Target: penicillinase repressor from Lachnospiraceae bacterium MD335

Target sequence: MKDKYQLSIREQSVMDLLWDEGEALTSVDILERLGDIMQNATYVHRTINSLLDAGFIQGCGSVRYNTQYARKFAPCMTREEYAAKYLLRHGIQSDSLGKVAIALFKEARGDNHNYADEIIAQLQDMIDVLKIQNETQE

Starting minibinder sequence: GEELSEEERERREEARRRAEEAFERFVRENAGVDDDELTEEDAVLFLRINYGEVPEGEEVVREEYAAYRARRA

This is the structural model for those sequences.
Amino acid sequence: MKDKYQLSIREQSVMDLLWDEGEALTSVDILERLGDIMQNATYVHRTINSLLDAGFIQGCGSVRYNTQYARKFAPCMTREEYAAKYLLRHGIQSDSLGKVAIALFKEARGDNHNYADEIIAQLQDMIDVLKIQNETQE
Amino acid sequence: GEELSEEERERREEARRRAEEAFERFVRENAGVDDDELTEEDAVLFLRINYGEVPEGEEVVREEYAAYRARRA
């Protein structure tokens, strides 16, 4: 019934944790960090299983039979890749790309974050790709 | 021939031990949770999530869960 890109609160919390951490985590690590939301280990396992089935996380880093019994999990995509997939499923089309970028930039300016050089470089790279694609189609 | 090597036998025994351990952990880590709130599939998920693919491990966990529930009935 619900789009798989509309995550539950527990699912979103796990994805945010994994994206912010930058390293793979075990289910025990996740429970320790998100205990207020998860209640117990079984809720963590149900949440991890849902994310595995949806293809948002994968097993990463092996703990073999002769070590502690702990699989680690990591995201299959970046936060930005997930956001793009979400937007495309909810009516944002390729011809809106510029409008979405401008809207995001306007919303972010109120945060007093100054990443101007990095953002400019990323946008220039995108512009260069689009120019090449447009020239090839001609 | 078709006889299991000593190494293969040891591997199967170790896999069974890991599945049994996973079930013991499942029970211990869910102490205090109402039995009615836990399912056989939760025990299988515990194995899968924490131990990955264990040969025949899901069958072992299901057997252990059934015995556990029978003792508490």

All structures and binding outcomes here were predicted computationally, and none was measured.

## Round 1: D42E/Y51H/E53D

In the starting binder, the first parent sequence, D42 on helix 2 lay against target T42 and formed a salt bridge with R46. Binder Y51, on the same helix, grazed target Y69 and R71, while loop residue E53 had no steady contact.

With D42E/Y51H/E53D, the binder was predicted to bind more loosely, and the parent sequence stayed. No reliable bound arrangement emerged, so contacts could not explain the decline.

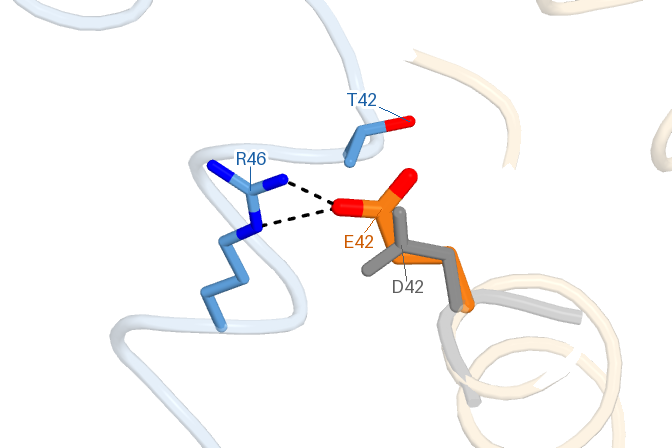
Binder D42E beside target T42 and R46, with the old side chain gray, the new one orange and target residues blue. The close-ups each come from a single predicted structure, whose polar contacts are dashed; the text counts only contacts that most of the models share.

## Round 2: R48K/I49A

On binder helix 2, the R48 backbone hydrogen-bonded to target R71, and I49 nestled among target H45, I48, N49 and F73.

The predicted outcome of R48K/I49A was a steep decline in binding, and the pair was dropped. The variant could not be placed confidently, and neither mutation could be blamed alone.

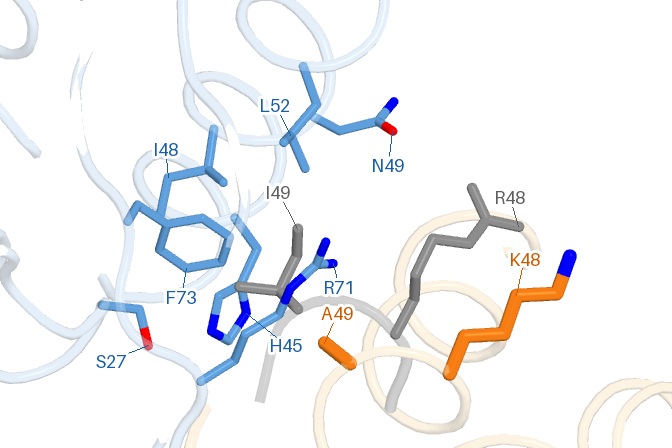
Binder R48K/I49A with target H45, I48, N49, R71 and F73.

## Round 3: R25N/F46L/R48N

Binder R25, on helix 1, hydrogen-bonded to the backbone of target Y69. On helix 2, F46 rested on target H45, and the R48 backbone bonded to target R71.

R25N/F46L/R48N was computed to be strongly affinity-enhancing and became the parent sequence. N25 bonded to the target's T67 backbone and touched its Q68, while L46 and N48 preserved the earlier contacts. Binder E21 gained a salt bridge with target R64, and binder E29 and L45 reached target A41 and H45, respectively. Shorter side chains may have let both helices settle closer, though no mutation was isolated.

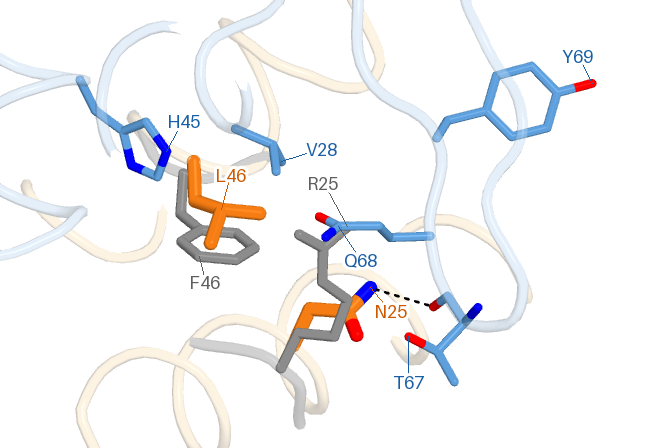
Binder R25N/F46L with target H45, T67, Q68 and Y69.

## Round 4: V33S/E37S/Y51F

In the binder's loop, V33 brushed target N40, and the E37 backbone hydrogen-bonded to target R46. Binder Y51 lay against target Y69 and bonded to its backbone.

When V33S/E37S/Y51F was made, predicted binding went down sharply, and the parent sequence was kept. The bound arrangement was uncertain, so either the missing tyrosine hydroxyl or the altered loop could have contributed.

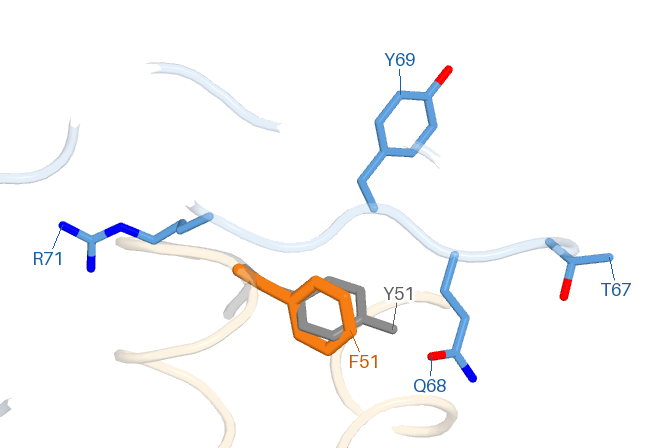
Binder Y51F near target Q68, Y69 and R71.

## Round 5: E21R/N30Q

On binder helix 1, E21 paired with target R64, and N30 hydrogen-bonded to target T42.

The predicted call on E21R/N30Q was greatly reduced binding, so it was discarded. No dependable complex emerged. Arginine facing the positive R64 would plausibly be repelled, although N30Q may also have mattered.

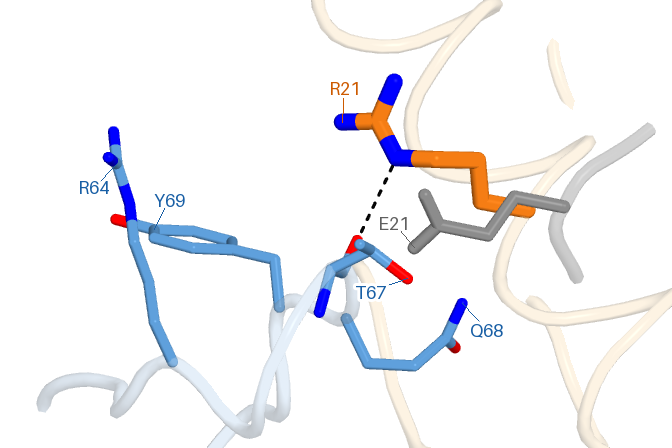
Binder E21R near target R64, T67 and Q68.

## Round 6: L46A

Binder L46, on helix 2, leaned against target H45.

With L46A in place, the binder was expected to bind more tightly, and the mutation was carried forward. A46 only skimmed H45, while binder N50 regained a hydrogen bond to that histidine and lost contact with target A70. Less bulk probably left room for this polar pairing.

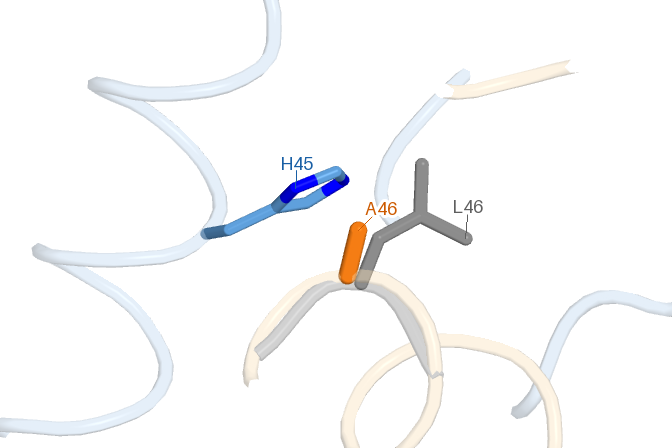
Binder L46A beside target H45.

## Round 7: L45M

Binder L45, also on helix 2, lay across target H45, R46 and N49.

L45M gave a binder modelled as binding more loosely, and leucine stayed. Methionine touched the same residues, and binder R18 reached target Q68. However, binder E21, N25 and Y51 lost their respective links to target R64, Q68 and the Y69 backbone. The longer, more flexible side chain may have shifted how the binder sat.

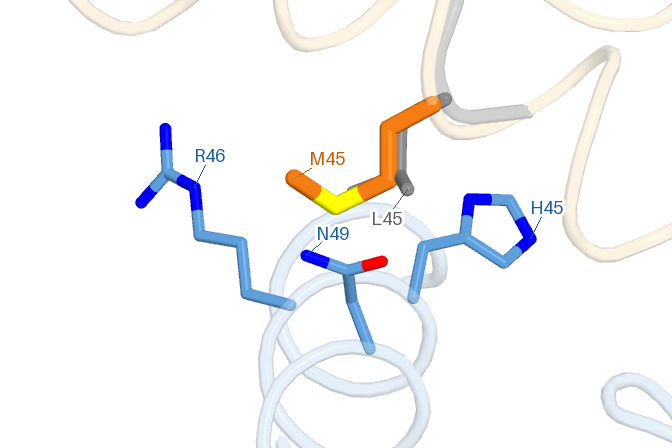
Binder L45M with target H45, R46 and N49.

## Round 8: E21I/N48Q/Y51F

Binder E21 paired with target R64, and the N48 backbone bonded to target R71. Binder Y51 contacted target Q68 and Y69 and bonded to the latter's backbone.

For E21I/N48Q/Y51F, the computed outcome was a large decline in binding, leaving the parent sequence unchanged. Q48 kept its backbone bond, but I21 merely grazed target Q68, which binder N25 no longer touched. F51 kept the ring contacts without the hydrogen bond. Removing both a charge and a hydroxyl was a likely cause.

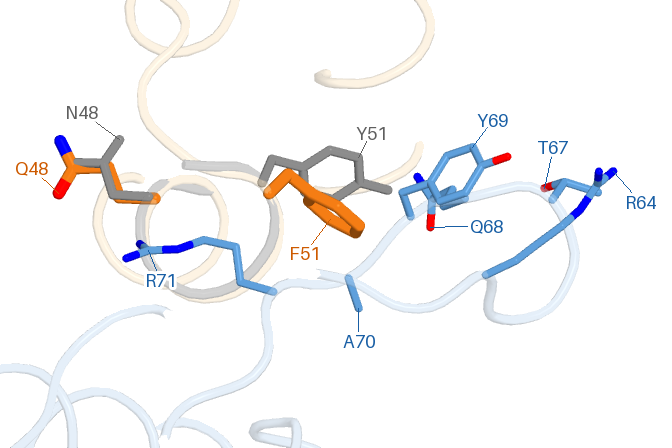
Binder N48Q/Y51F with target Q68, Y69 and R71.

## Round 9: E21S/D42Y/Y51M

Binder E21 and D42 formed salt bridges with target R64 and R46, respectively, while binder Y51 sat against target Q68 and Y69.

E21S/D42Y/Y51M was predicted to be strongly affinity-reducing and was set aside. Its placement was unreliable, but losing acidic partners for both arginines plausibly contributed.

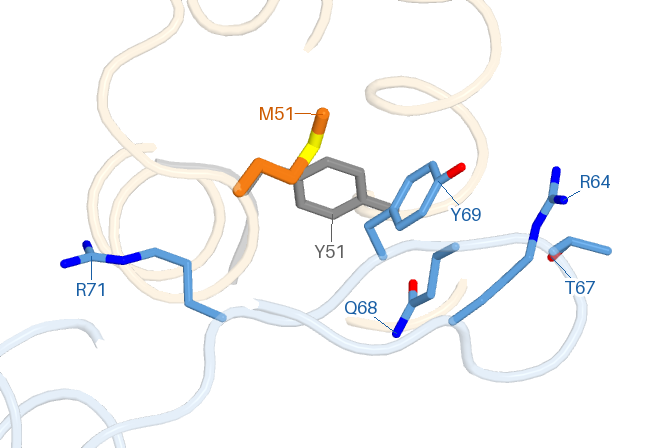
Binder Y51M near target Q68, Y69 and R71.

## Round 10: R18H/N50S

Binder R18, on helix 1, touched target Y69. N50, on helix 2, hydrogen-bonded to target S27 and H45 and paired backbone to backbone with target R71.

On making R18H/N50S, modelled binding went down, and the parent sequence stood. H18 bonded to target T67 and touched Q68, but S50 kept only the backbone pairing, probably being too short for the rest. The binder's E21 salt bridge, N25 contact with target Q68 and Y51 hydrogen bond also disappeared. Either mutation could have been responsible.

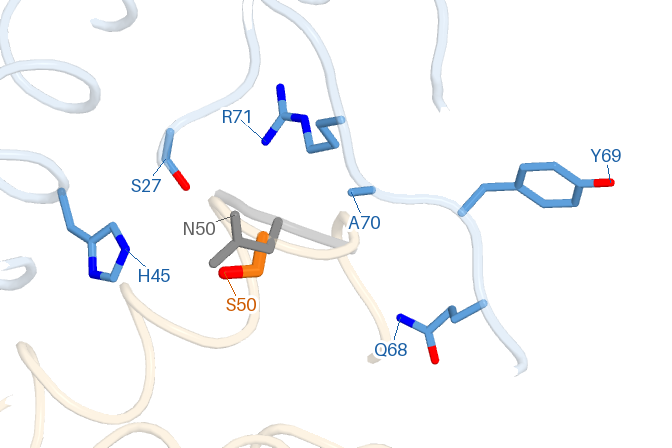
Binder N50S with target S27, H45 and R71.

## Round 11: E21H

Binder E21, the helix 1 partner of target R64, was mutated alone.

The prediction for E21H was reduced binding, so glutamate stayed. Histidine only brushed target Q68, and binder Y51 lost its bond to the target's Y69 backbone. A mostly neutral ring apparently could not replace a negative charge opposite arginine.

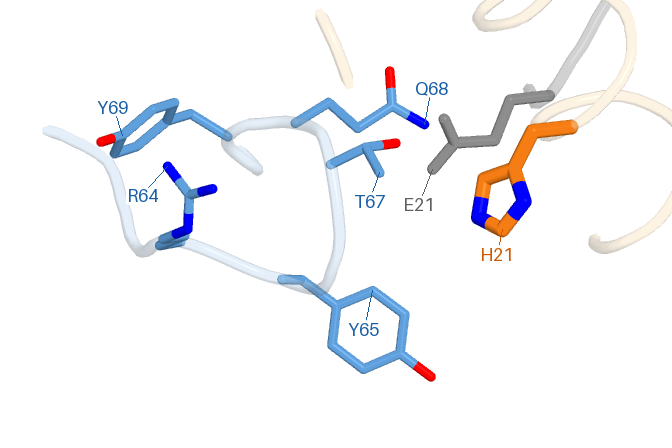
Binder E21H near target R64, Q68 and Y69.

## Round 12: F26A

Binder F26, on helix 1, made only glancing contact with target T42.

Once it carried F26A, the binder was predicted to bind more loosely, and the mutation was dropped. A26 had no steady contact. Binder R18 and E21 reached target Q68, but binder E21, N25 and E37 lost their respective links to target R64, Q68 and R46. The ring may have supported the binder's own shape.

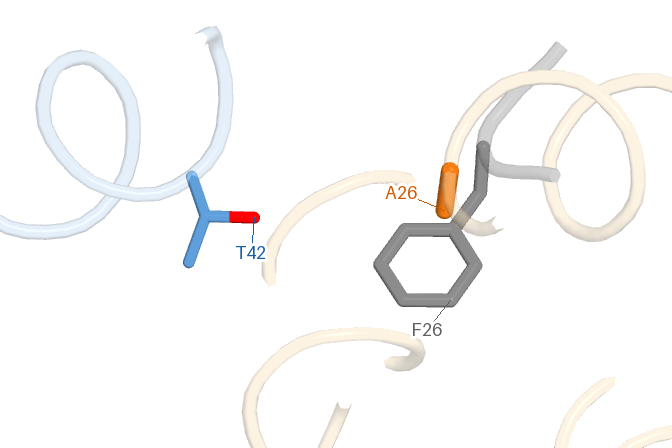
Binder F26A beside target T42.

## Round 13: L38I/I49A

Binder loop residue L38 rested on target T42, and I49 on helix 2 contacted target H45, I48, N49 and F73.

With L38I/I49A, the binder was predicted to bind more tightly, and this became the parent sequence. I38 grazed target T42 and R46, while A49 still touched target H45 and I48. Binder N48 and the L45 backbone gained hydrogen bonds to target N49, and binder A46 replaced L45 against target H45.

Alanine may have let helix 2 approach more closely. Since I49A was also part of the steep decline in round 2, its effect probably depended on the surrounding residues, or its partner mutations drove the outcomes.

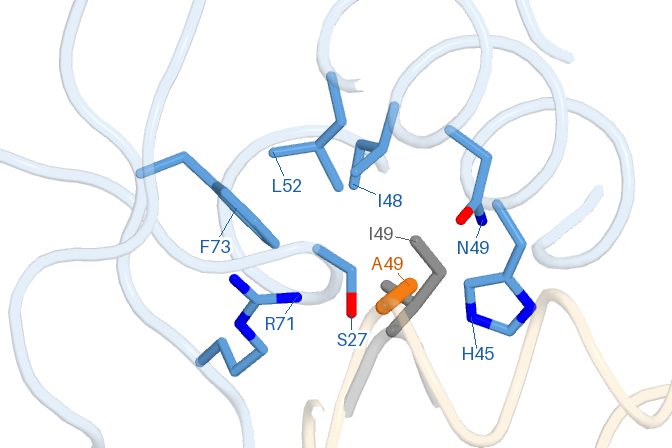
Binder I49A with target H45, I48, N49 and F73.

## Round 14: Y51A

Binder Y51 lay against target Q68 and Y69 and hydrogen-bonded to the Y69 backbone.

The modelled outcome of Y51A was a large decline in binding, so tyrosine stayed. Alanine scarcely reached Y69. Binder E21 also lost target R64, and N25 lost the target's T67 backbone and Q68, suggesting that the tyrosine helped hold helix 1 in position.

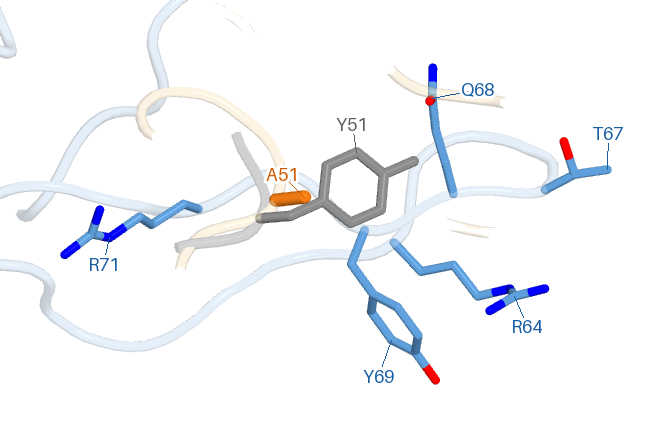
Binder Y51A with target R64, T67, Q68 and Y69.

## Round 15: N25Y/N48Q/Y51M

Binder N25 hydrogen-bonded to target T67, binder N48 to target N49 and R71, and binder Y51 to the target's Y69 backbone.

N25Y/N48Q/Y51M was computed to be strongly affinity-reducing and was not kept. Y25 and M51 touched the target without hydrogen bonding, and Q48 retained only its backbone bond. Binder E29 gained a bond to target H45, but the E21 salt bridge vanished. The replacements probably lacked suitably placed polar groups.

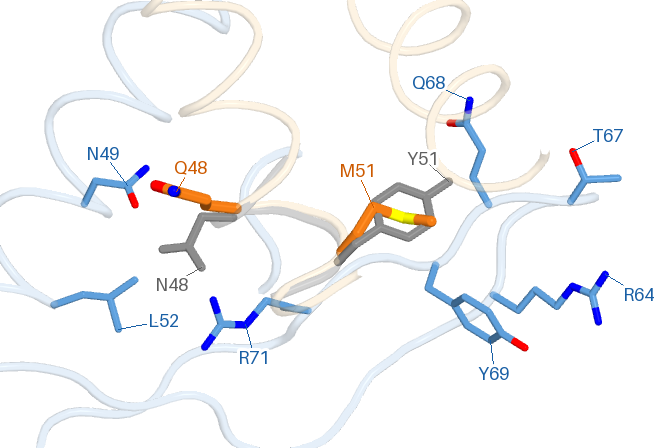
Binder N48Q/Y51M with target N49, Q68, Y69 and R71.

## Round 16: E29D/N48H/N50H

Binder E29, on helix 1, touched target A41. On helix 2, the N48 side chain bonded to target N49 and R71, and that of N50 to target S27 and H45.

When E29D/N48H/N50H was made, predicted binding fell sharply, and the parent sequence stood. D29 still touched A41, but both histidines hydrogen-bonded only through their backbones. Binder R18, E21 and N25 also lost contacts. The rings may have fitted poorly where compact amides had sat.

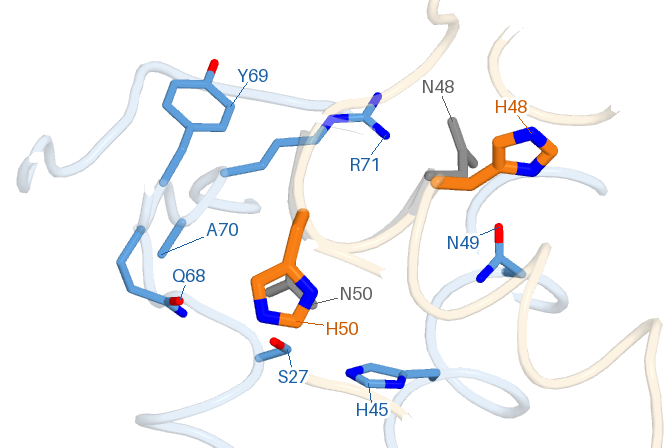
Binder N48H/N50H with target S27, H45, N49 and R71.

## What the predictions favored

The best design came from round 13. It carried R25N/L38I/F46A/R48N/I49A and was predicted to bind far better than the start, with a confidently modelled interface.

Final sequence: GEELSEEERERREEARRRAEEAFENFVRENAGVDDDEITEEDAVLALNANYGEVPEGEEVVREEYAAYRARRA

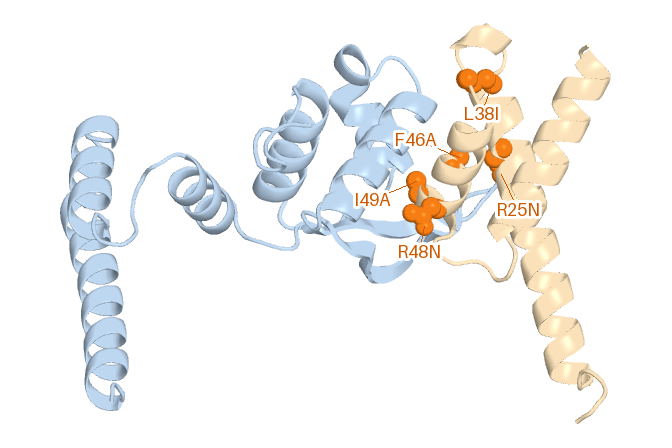
The final complex, with the target pale blue, the binder pale orange and side chains differing from the start as orange spheres.

The predictions favored acidic binder residues at 21 and 42, opposite target R64 and R46, and tyrosine at 51, offering both ring and hydroxyl to target Q68 and Y69. Asparagines suited binder position 25, facing target T67, position 48, facing target N49 and R71, and position 50, facing target S27 and H45. Along the target helix bearing H45, they favored binder leucine at 45 and alanine at 46, with alanine at 49 in the final context.

The predictions argued against removing the binder's E21 charge, trimming F26 or Y51, lengthening L45, or resizing those asparagines. Evidence for D42, A49 and the asparagines came only from combined mutations and was less certain.